Student: The target is Thermonuclease.
Target sequence: MKYVGPSYKPNNQPFCIDDLPMGGFVKVTFLKIVDGDTAHFLLDGKDVTVRFLVINTPEIHPVVKPYANEAKNYTNQVLSKAKTIYLQSDKNDSLYDDTQSHRLLAWIWADYKLLNYQLVEKGYASVRYVNSEKLSYLDDLYKAQDIAIAKKRGIHNKKDDGKEAA
Starting binder: QLSEDQLRDLAFLFLQRLAQLAGEYSYPASYDSDEEDDEEAFKRFMAVNKRFLKNVPPGEKVSEEVLAFLKKYQ

Predicted starting complex, target first:
């Protein structure tokens, strides 16, 4: 099964992703980090910007928020060390965000681990942008968030001014 | 002959396709291991997803080598 989204031509548009295969799974190479929930990947020879589905990490711009750098560093370490990275689209959400950036929206699998889940469980991301109850791993993300809250990890440590729990 | 890394990748993709056809995506909810290597992570993925191997829809096929690899987890 081949997931098909809108096309862009190289001459005057962002990269084309017409061939997102196997029900929305595509193997990619990590290129560079943007922040905790956004990175660049090489997809079929093209540089694509991916925004990680259903999570939000603290902002770096215009002002660095607590745990913003920790989330970015965690994502960078996971993706830099990964031997195999897959993007998975979700048919219950858009292929792109609706901004001018034309970022792909995806679940990120690094060496058979769901990075979206890991970020939430560590307290580096919150569950956000829930546009459907049918999102593939939504219930798993809520369980990850419950763990992070119970253990007062990262953003859930209200007494911590951007440091790990004291 | 396919390497173990290649076999894990092909098995992963096959099971994810079966999960998609079933409409039942699953991930281990108690997953907390930055130190887990690829083999351990794959075993946890298999523990949750191998159930789809019981009722593979008609026309969904993998090579005999991948099938033999998958049987190790049943």
């Amino acid at each position: 099964m081949k997931y098909v989204g809108p096309s862009y031509k190289p001459n005057n548009q962002p990269f084309c992703i017409d061939d997102l295969p196997m029900g929305g799974f595509v193997k990619v190479t990590f290129l560079k980090i943007v922040d905790g929930d956004t990175a660049h990947f090489l997809l079929d020879g093209k540089d694509v910007t991916v925004r990680f589905l259903v999570i939000n990490t603290p902002e770096i711009h215009p002002v660095v928020k607590p745990y913003a750098n920790e989330a970015k560093n965690y994502t960078n370490q996971v993706l830099s060390k990964a031997k195999t990275i897959y993007l998975q689209s979700d048919k219950n959400d858009s292929l792109y965000d609706d901004t001018q950036s034309h970022r792909l929206l995806a679940w990120i699998w690094a060496d058979y681990k769901l990075l979206n889940y890991q970020l939430v469980e560590k307290g580096y991301a919150s569950v956000r942008y829930v546009n459907s109850e049918k999102l593939s791993y939504l219930d798993d993300l809520y369980k990850a968030q419950d763990i992070a809250i119970a253990k007062k990890r990262g953003i859930h440590n209200k007494k911590d001014d951007g440091k790990e729990a004291a | 002959q396919l390497s173990e890394d290649q076999l894990r990748d092909l098995a992963f993709l096959f099971l994810q396709r079966l999960a998609q056809l079933a409409g039942e995506y699953s991930y281990p909810a108690s997953y907390d291991s930055d130190e887990e290597d690829d083999e351990e992570a794959f075993k946890r993925f298999m523990a949750v997803n191998k159930r789809f191997l019981k009722n593979v829809p008609p026309g969904e096929k993998v090579s005999e080598e991948v099938l033999a690899f998958l049987k190790k987890y049943q």
Every structure and every outcome we discuss is computed; none comes from a measured affinity. Suppose L13N and S33R were introduced into the binder together. Leu13, on the first helix, lies against the target's Phe25 and Tyr86, while Ser33, in the loop between helices, only grazes the target's Lys113. What would happen to binding?

Tutor: It would likely weaken, and by a wide margin in the prediction. The model no longer places the binder reliably, so there are no new contacts to read. One possible reason is that Arg33 brings positive charge towards Lys113, but Asn13 changed too, and the pair can't be separated. The starting design remains the running best.

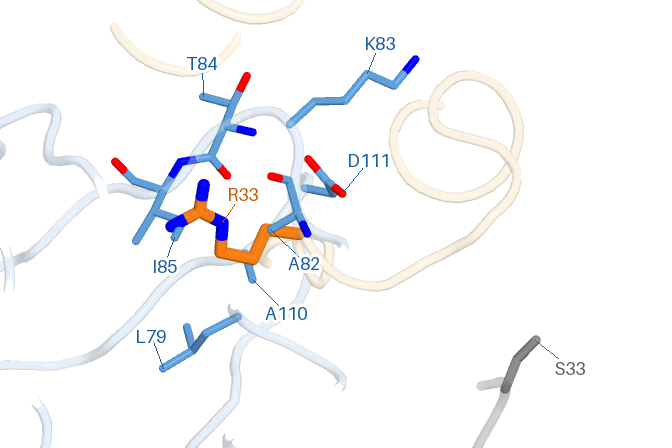
Close-up of S33R laid onto the earlier design's pose, with the old side chain gray, the new one orange and target residues including Lys83, Ala110 and Asp111 blue. In every panel, a dashed line is a polar contact in that particular model; the text follows the consensus of the predictions, so the two can differ.

Student: Tell me whether the R8L, R17E variant gains or loses affinity for the target. Both residues are on helix 1. Arg8 touches the target's Tyr112, and Arg17 has no lasting contact.

Tutor: It is predicted to lose affinity, plainly though not drastically. Leu8 still touches Tyr112, and Glu17 even gains a hydrogen bond to the target's Tyr3. But the binder shifts, and its Asp38 loses the salt bridge to the target's Lys83. That lost charge pairing may be the cost, though neither mutation can be blamed alone. The starting design stays in place.

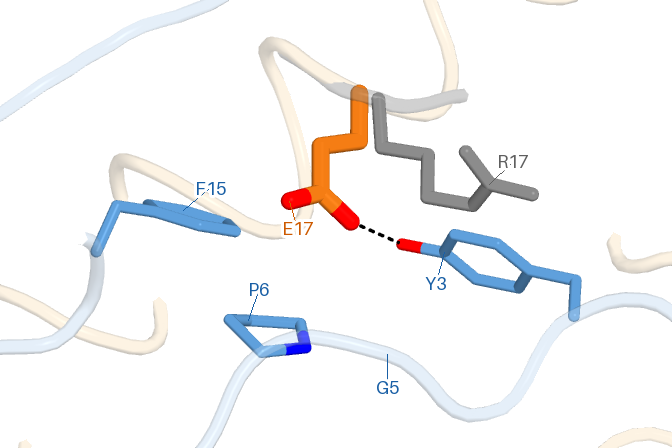
Close-up of R17E with the old binder laid onto the new pose, beside the target's Tyr3, Gly5, Pro6 and Phe15.

Student: What's the effect of D9L with Y31H on binding? Asp9, on helix 1, forms a salt bridge with the target's Lys27 and hydrogen bonds to Tyr112 through both side chain and backbone. Tyr31, in the loop, lies against Lys113.

Tutor: Negative, and strongly so in the prediction. No dependable placement survives. Leucine can't pair with Lys27's charge, which probably contributes, but Y31H came along and may share the blame. The starting design is still the running best.

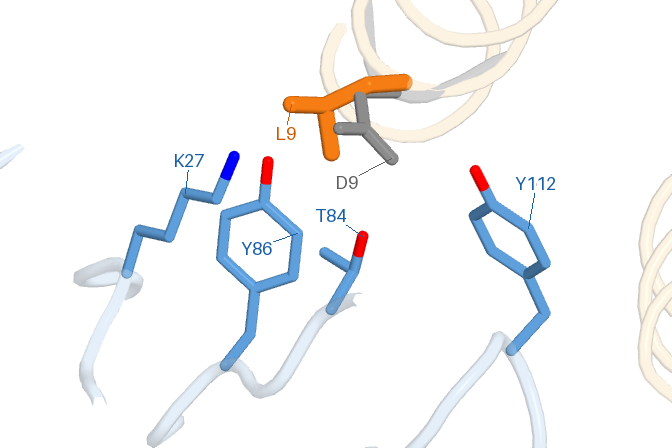
Close-up of D9L laid onto the earlier design's pose, near the target's Lys27, Thr84, Tyr86 and Tyr112.

Student: How would binding shift if the binder took on D9Y and Q20N? That's Asp9 again, with its link to Lys27. Gln20, further along helix 1, uses its side chain to hydrogen bond to the backbone of the target's Gly23.

Tutor: It would probably weaken a great deal, again with no trustworthy pose. Tyrosine is large and aromatic but, like leucine, carries no negative charge for Lys27. That is a likely factor, not a proven one, because Asn20 is also shorter than glutamine. The running best is unchanged.

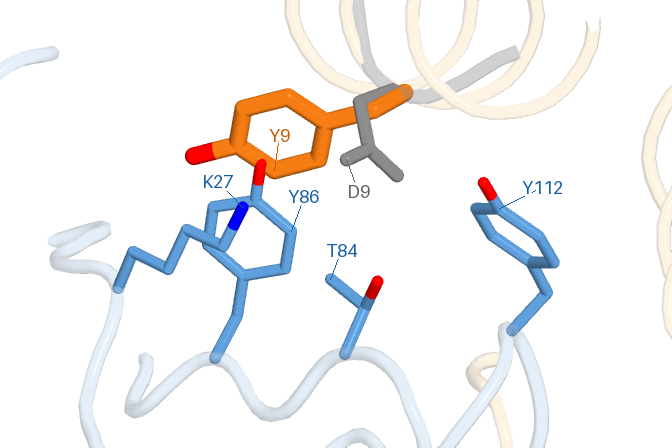
Close-up of D9Y laid onto the earlier design's pose, near the target's Lys27, Thr84, Tyr86 and Tyr112.

Student: Could F12W plus L13V cost the binder some of its grip? Phe12, on helix 1, touches the target's Phe25, Tyr86, Trp109 and Tyr112. Its neighbour Leu13 shares Phe25 and Tyr86.

Tutor: Yes, the predicted grip loosens badly, and the model can't settle on a pose. Tryptophan is bulkier than phenylalanine and may not fit among those aromatic residues, while valine is smaller than leucine. Which change matters more is open. The starting design carries on.

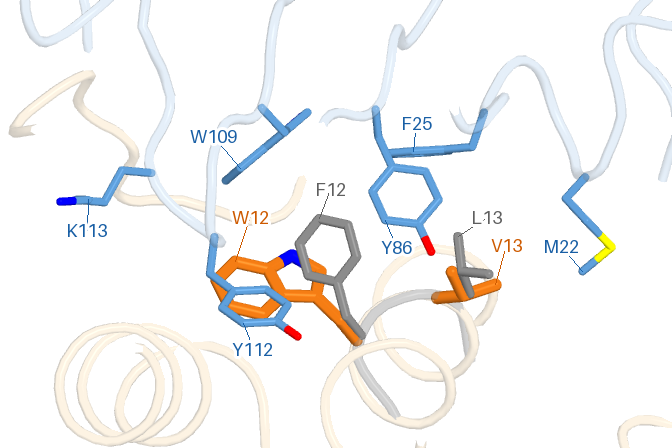
Close-up of F12W and L13V laid onto the earlier design's pose, near the target's Phe25, Tyr86, Trp109 and Tyr112.

Student: Suppose F12Y and R17K were introduced. Phe12 has that same aromatic surround, and Arg17 has no steady partner. What would happen?

Tutor: Binding would probably weaken, with a large predicted drop and no reliable pose. Tyrosine keeps the ring but adds a polar hydroxyl, which may be unwelcome in a largely aromatic pocket. R17K keeps its positive charge at a spot without steady contacts, yet it can't be formally excluded. The running best stays put.

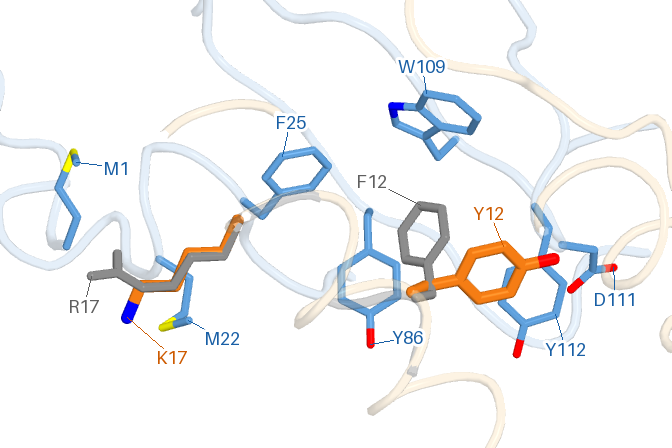
Close-up of F12Y and R17K laid onto the earlier design's pose, near the target's Met22, Phe25, Tyr86, Trp109 and Tyr112.

Student: Tell me whether the F12Y, D32K variant gains or loses affinity. Asp32, in the loop, forms salt bridges with the target's Lys122 and Arg153, though it also lies near the like-charged Glu121.

Tutor: It loses affinity, heavily, in the prediction, and the pose can't be trusted. Lys32 would put positive charge near Lys122 and Arg153, a plausible source of repulsion. Tyr12 is also present, so the loss belongs to the pair. The starting design is kept.

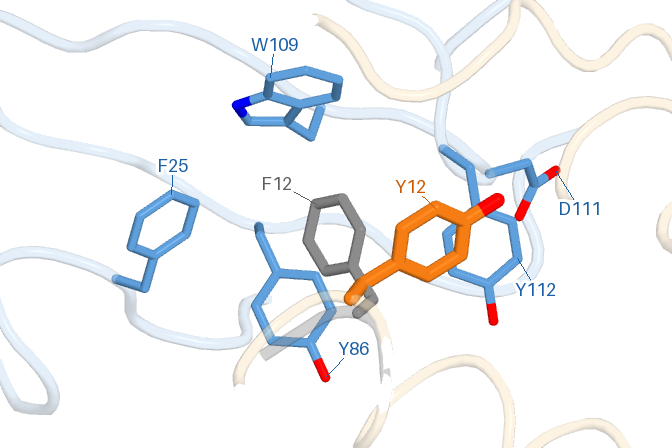
Close-up of F12Y laid onto the earlier design's pose, near the target's Phe25, Tyr86, Trp109, Asp111 and Tyr112.

Student: What's the effect of F12L with A41Y? Ala41 is on helix 2, against the target's Lys113.

Tutor: Negative, with another large predicted loss and no dependable pose. Leucine is greasy but lacks the aromatic ring that Phe12 offers its aromatic neighbours, which may hurt. Tyr41 is also much bigger than alanine, so the cause stays unresolved. The running best doesn't move.

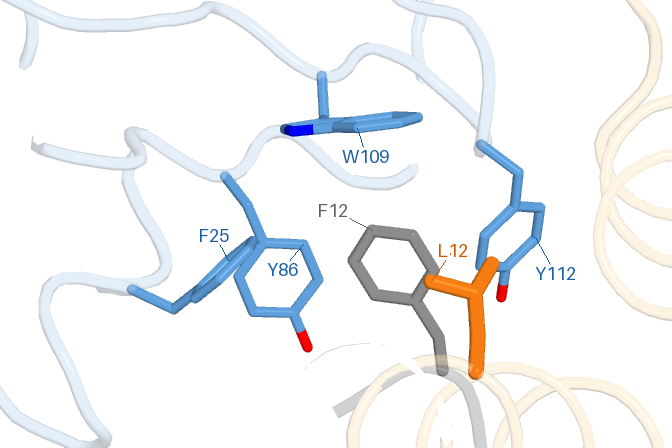
Close-up of F12L laid onto the earlier design's pose, near the target's Phe25, Tyr86, Trp109 and Tyr112.

Student: How would binding shift with F12Y and Q16K? Gln16, one helical turn after Phe12, touches the target's Phe25.

Tutor: It would likely weaken severely, with the predicted pose lost once more. Lys16 sets a charge near nonpolar Phe25, and Tyr12 adds its hydroxyl; either could contribute. The starting design remains the one to beat.

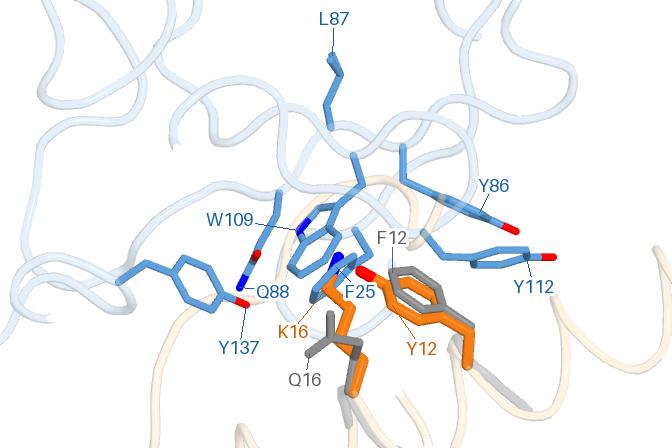
Close-up of F12Y and Q16K laid onto the earlier design's pose, near the target's Phe25, Tyr86, Gln88, Trp109 and Tyr112.

Student: Could L13F and Y25F cost the binder some grip? Leu13 touches the target's Phe25 and Tyr86. The binder's Tyr25, in the loop after helix 1, touches Ser136 and Tyr137.

Tutor: Yes, the predicted grip loosens, a plain loss rather than a collapse. The binder shifts: Phe13 keeps the target's Phe25 but drops Tyr86, while the binder's Phe25 touches Trp109 and Tyr137 and gives up Ser136. Phenylalanine's extra size at 13 may be awkward, but this pair alone can't show that. The starting design holds.

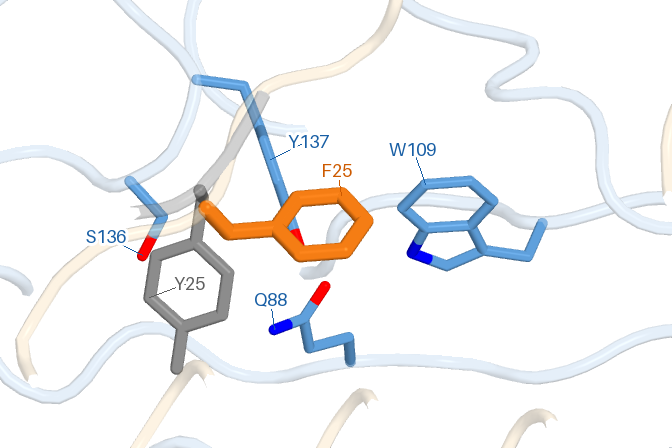
Close-up of Y25F near the target's Gln88, Trp109, Ser136 and Tyr137.

Student: Suppose L13W and E36Y were introduced. Glu36, in the loop, hydrogen bonds to the target's Lys113 through its backbone. What then?

Tutor: Binding would probably weaken greatly, and no reliable pose is predicted. Tryptophan is much larger than leucine, so crowding at 13 is a fair guess. Tyr36 also removes a negative charge near Lys113, so the fault can't be assigned. The running best is as before.

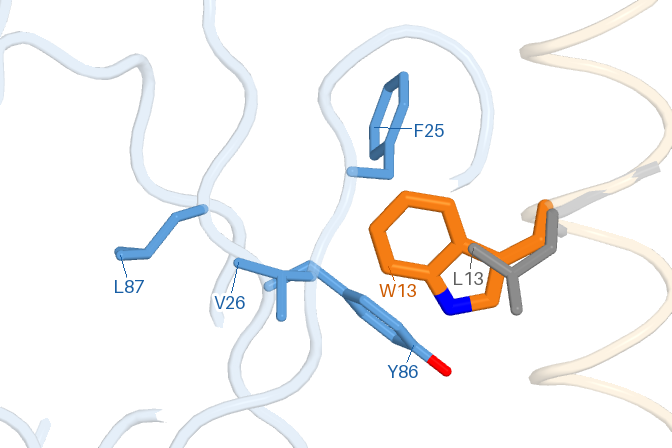
Close-up of L13W laid onto the earlier design's pose, near the target's Phe25, Val26, Tyr86 and Leu87.

Student: Tell me whether the R8F, D34I variant gains or loses affinity. Arg8 touches Tyr112. Asp34, in the loop, hydrogen bonds to the target's Tyr74 and forms a salt bridge with Lys122.

Tutor: It loses affinity by a wide predicted margin, with no settled pose. Isoleucine can neither hydrogen bond to Tyr74 through its side chain nor pair with Lys122, which probably matters, though R8F is mixed in. The starting design continues.

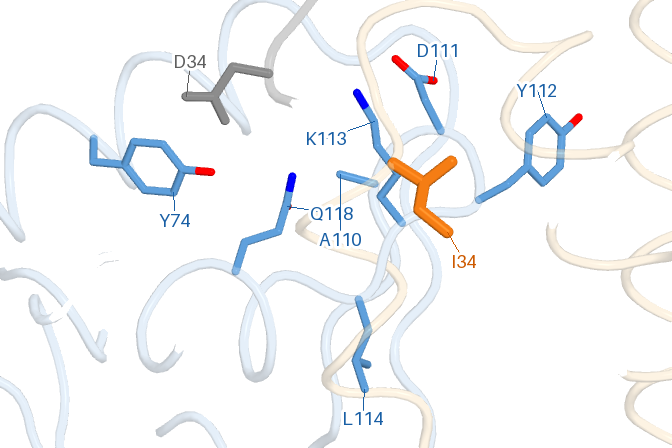
Close-up of D34I laid onto the earlier design's pose, near the target's Tyr74, Asp111, Lys113 and Gln118.

Student: What's the effect of Q16M with Y25F? Gln16 touches the target's Phe25, and the binder's Tyr25 touches Ser136 and Tyr137.

Tutor: Positive, a plain predicted improvement. Met16 keeps the target's Phe25 and adds Trp109. The binder's Phe25 keeps Ser136 and Tyr137 and adds the target's Phe25. Two less polar side chains plausibly suit these aromatic surfaces, though the credit is shared. This variant becomes the running best, so Met16 and Phe25 are carried forward.

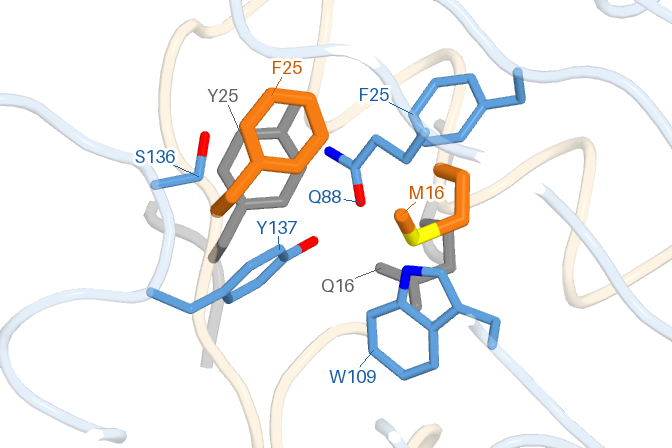
Close-up of Y25F and Q16M near the target's Phe25, Gln88, Trp109, Ser136 and Tyr137.

Student: How would binding shift if this new running best took on L13Q and F42L? Leu13 now touches the target's Tyr8 and Tyr86, and Phe42, on helix 2, touches Tyr112.

Tutor: It would probably not shift; the prediction is about level. Gln13 touches the target's Phe25 and Tyr86 and hydrogen bonds to Tyr86, and Leu42 keeps Tyr112. That new hydrogen bond may offset glutamine's polarity. The variant isn't adopted.

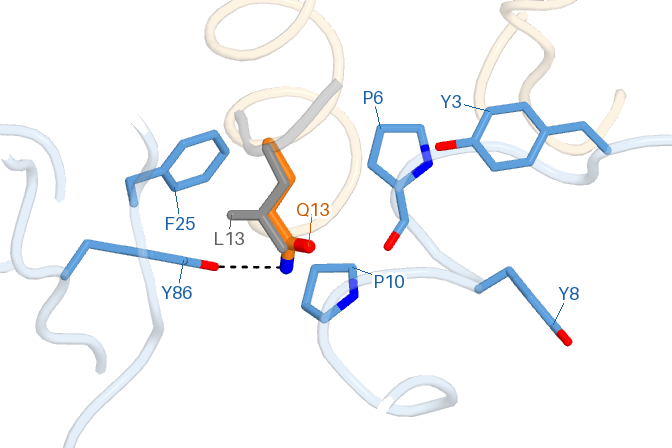
Close-up of L13Q near the target's Tyr3, Tyr8, Phe25 and Tyr86.

Student: Could F12Y with E60D cost the binder some grip? Phe12 now touches Tyr86, Trp109 and Tyr112. Glu60, in a later loop, has no steady target contact.

Tutor: Yes, the predicted grip loosens drastically, and the pose is lost. The added hydroxyl at 12 is again the likelier suspect, since E60D keeps its charge away from any steady contact. Still, the two came together. The running best keeps Phe12.

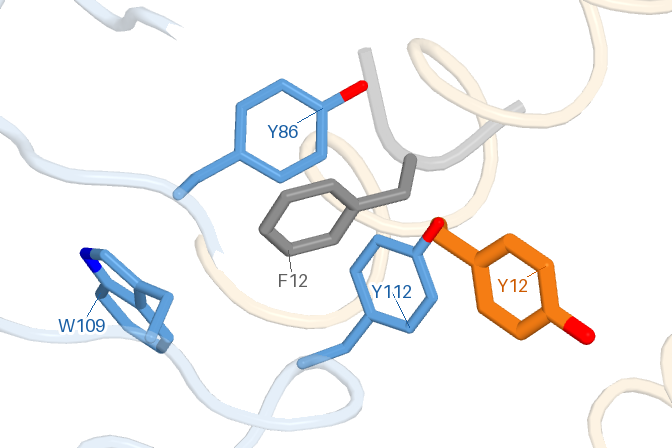
Close-up of F12Y near the target's Tyr86, Trp109 and Tyr112.

Student: Suppose L13V and F42L were introduced, at the same two positions as before. What would happen?

Tutor: Probably little change at all. Val13 touches the target's Tyr3, Phe25 and Tyr86, and Leu42 stays on Tyr112. Valine is smaller but still nonpolar, which may be why it is tolerated here. The running best is retained.

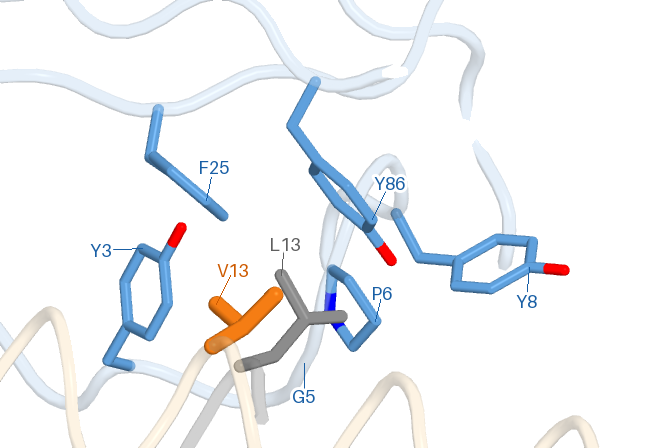
Close-up of L13V near the target's Tyr3, Tyr8, Phe25 and Tyr86.

Student: Tell me whether the Q6D, E60K variant gains or loses affinity. Gln6, early on helix 1, just brushes the target's Pro10, and Glu60 has no steady contact.

Tutor: It loses affinity, a plain predicted loss. Neither Asp6 nor Lys60 makes a steady contact, so the contacts don't explain the result. The running best is untouched.

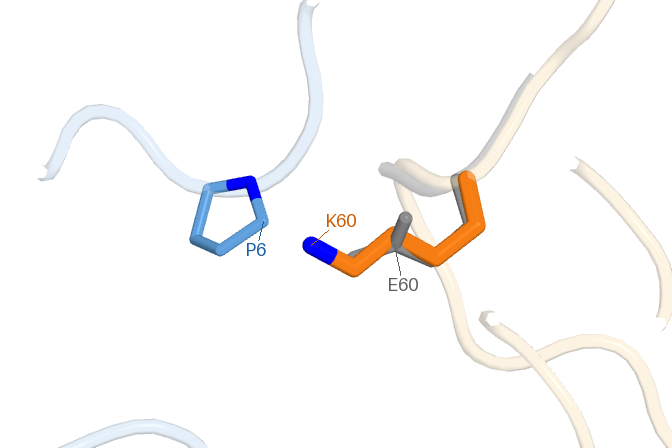
Close-up of E60K near the target's Pro6.

Student: What's the effect of D9L with D32Y? Asp9 pairs with Lys27 and also contacts Tyr86 and Tyr112; Asp32 has a salt bridge with Arg153.

Tutor: Negative, by a large predicted margin and without a usable pose. Both mutations remove a negative charge that faces a positive target residue, a likely reason, though their shares are unknown. Both aspartates stay in the running best.

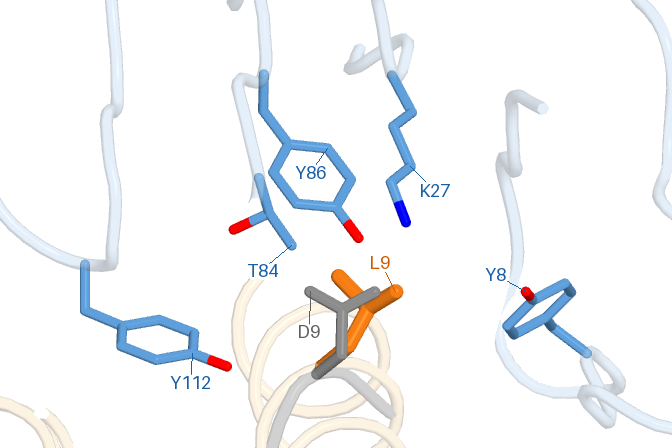
Close-up of D9L laid onto the earlier design's pose, near the target's Lys27, Thr84, Tyr86 and Tyr112.

Student: How would binding shift with R8M and L10I? Arg8 touches Tyr112, and Leu10, also on helix 1, touches the target's Tyr8 and Pro10.

Tutor: It would probably strengthen, a plain predicted gain. Met8 keeps Tyr112, and the binder's Ala41 now reaches it too. Yet Ile10 has no steady contact and Asp9 loses its backbone hydrogen bond to Tyr112, so the contacts only partly explain the gain. The pair becomes the running best.

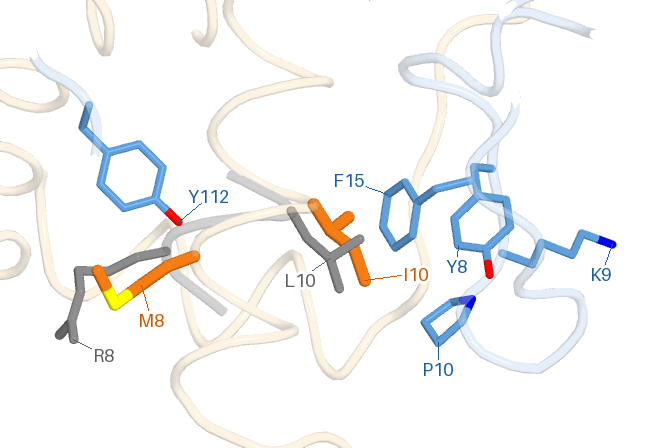
Close-up of L10I and R8M near the target's Tyr8, Pro10, Phe15 and Tyr112.

Student: Which design finishes best, then?

Tutor: This last one, carrying R8M, L10I, Q16M and Y25F. It is predicted to be far better than the start.
Final binder: QLSEDQLMDIAFLFLMRLAQLAGEFSYPASYDSDEEDDEEAFKRFMAVNKRFLKNVPPGEKVSEEVLAFLKKYQ

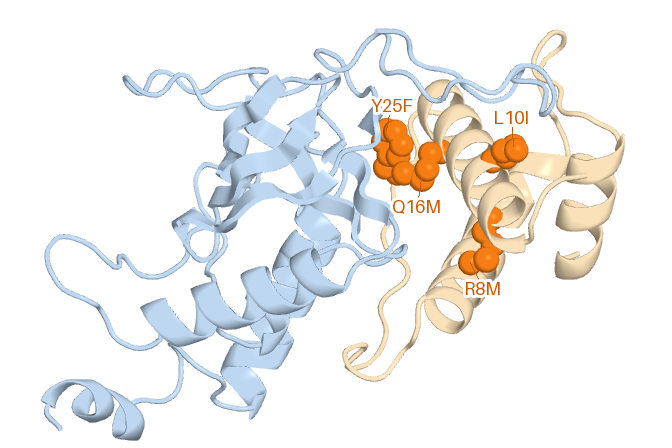
The whole final complex, with the target pale blue, the binder pale orange and the side chains that differ from the start shown as orange spheres.

Student: What does this target want from a binder?

Tutor: The predictions favor a nonpolar helix face against the target's aromatic patch, flanked by acids that meet its lysines. Position 12 should stay phenylalanine: tryptophan, leucine and tyrosine all appear in heavy losses, tyrosine with several different partners. Position 13 is more forgiving. Leucine serves well, and valine or glutamine holds level alongside F42L, but asparagine, phenylalanine and tryptophan appear only in losing pairs. Methionine at 16 and phenylalanine at 25 are favored together, as are methionine at 8 and isoleucine at 10.

Keep an acid at 9 for Lys27; leucine and tyrosine there both accompany large losses. Asp34, which meets Tyr74 and Lys122, looks worth keeping, as does Asp38, which pairs with Lys83. Tyr27 was never varied, but it touches many target residues, including Trp109, Lys113 and Tyr117, so it is sensible to preserve. Avoid placing new positive charge near the target's lysines, or polar groups at 12. Since every variant changed two residues, these remain predicted preferences, not proven single-residue effects.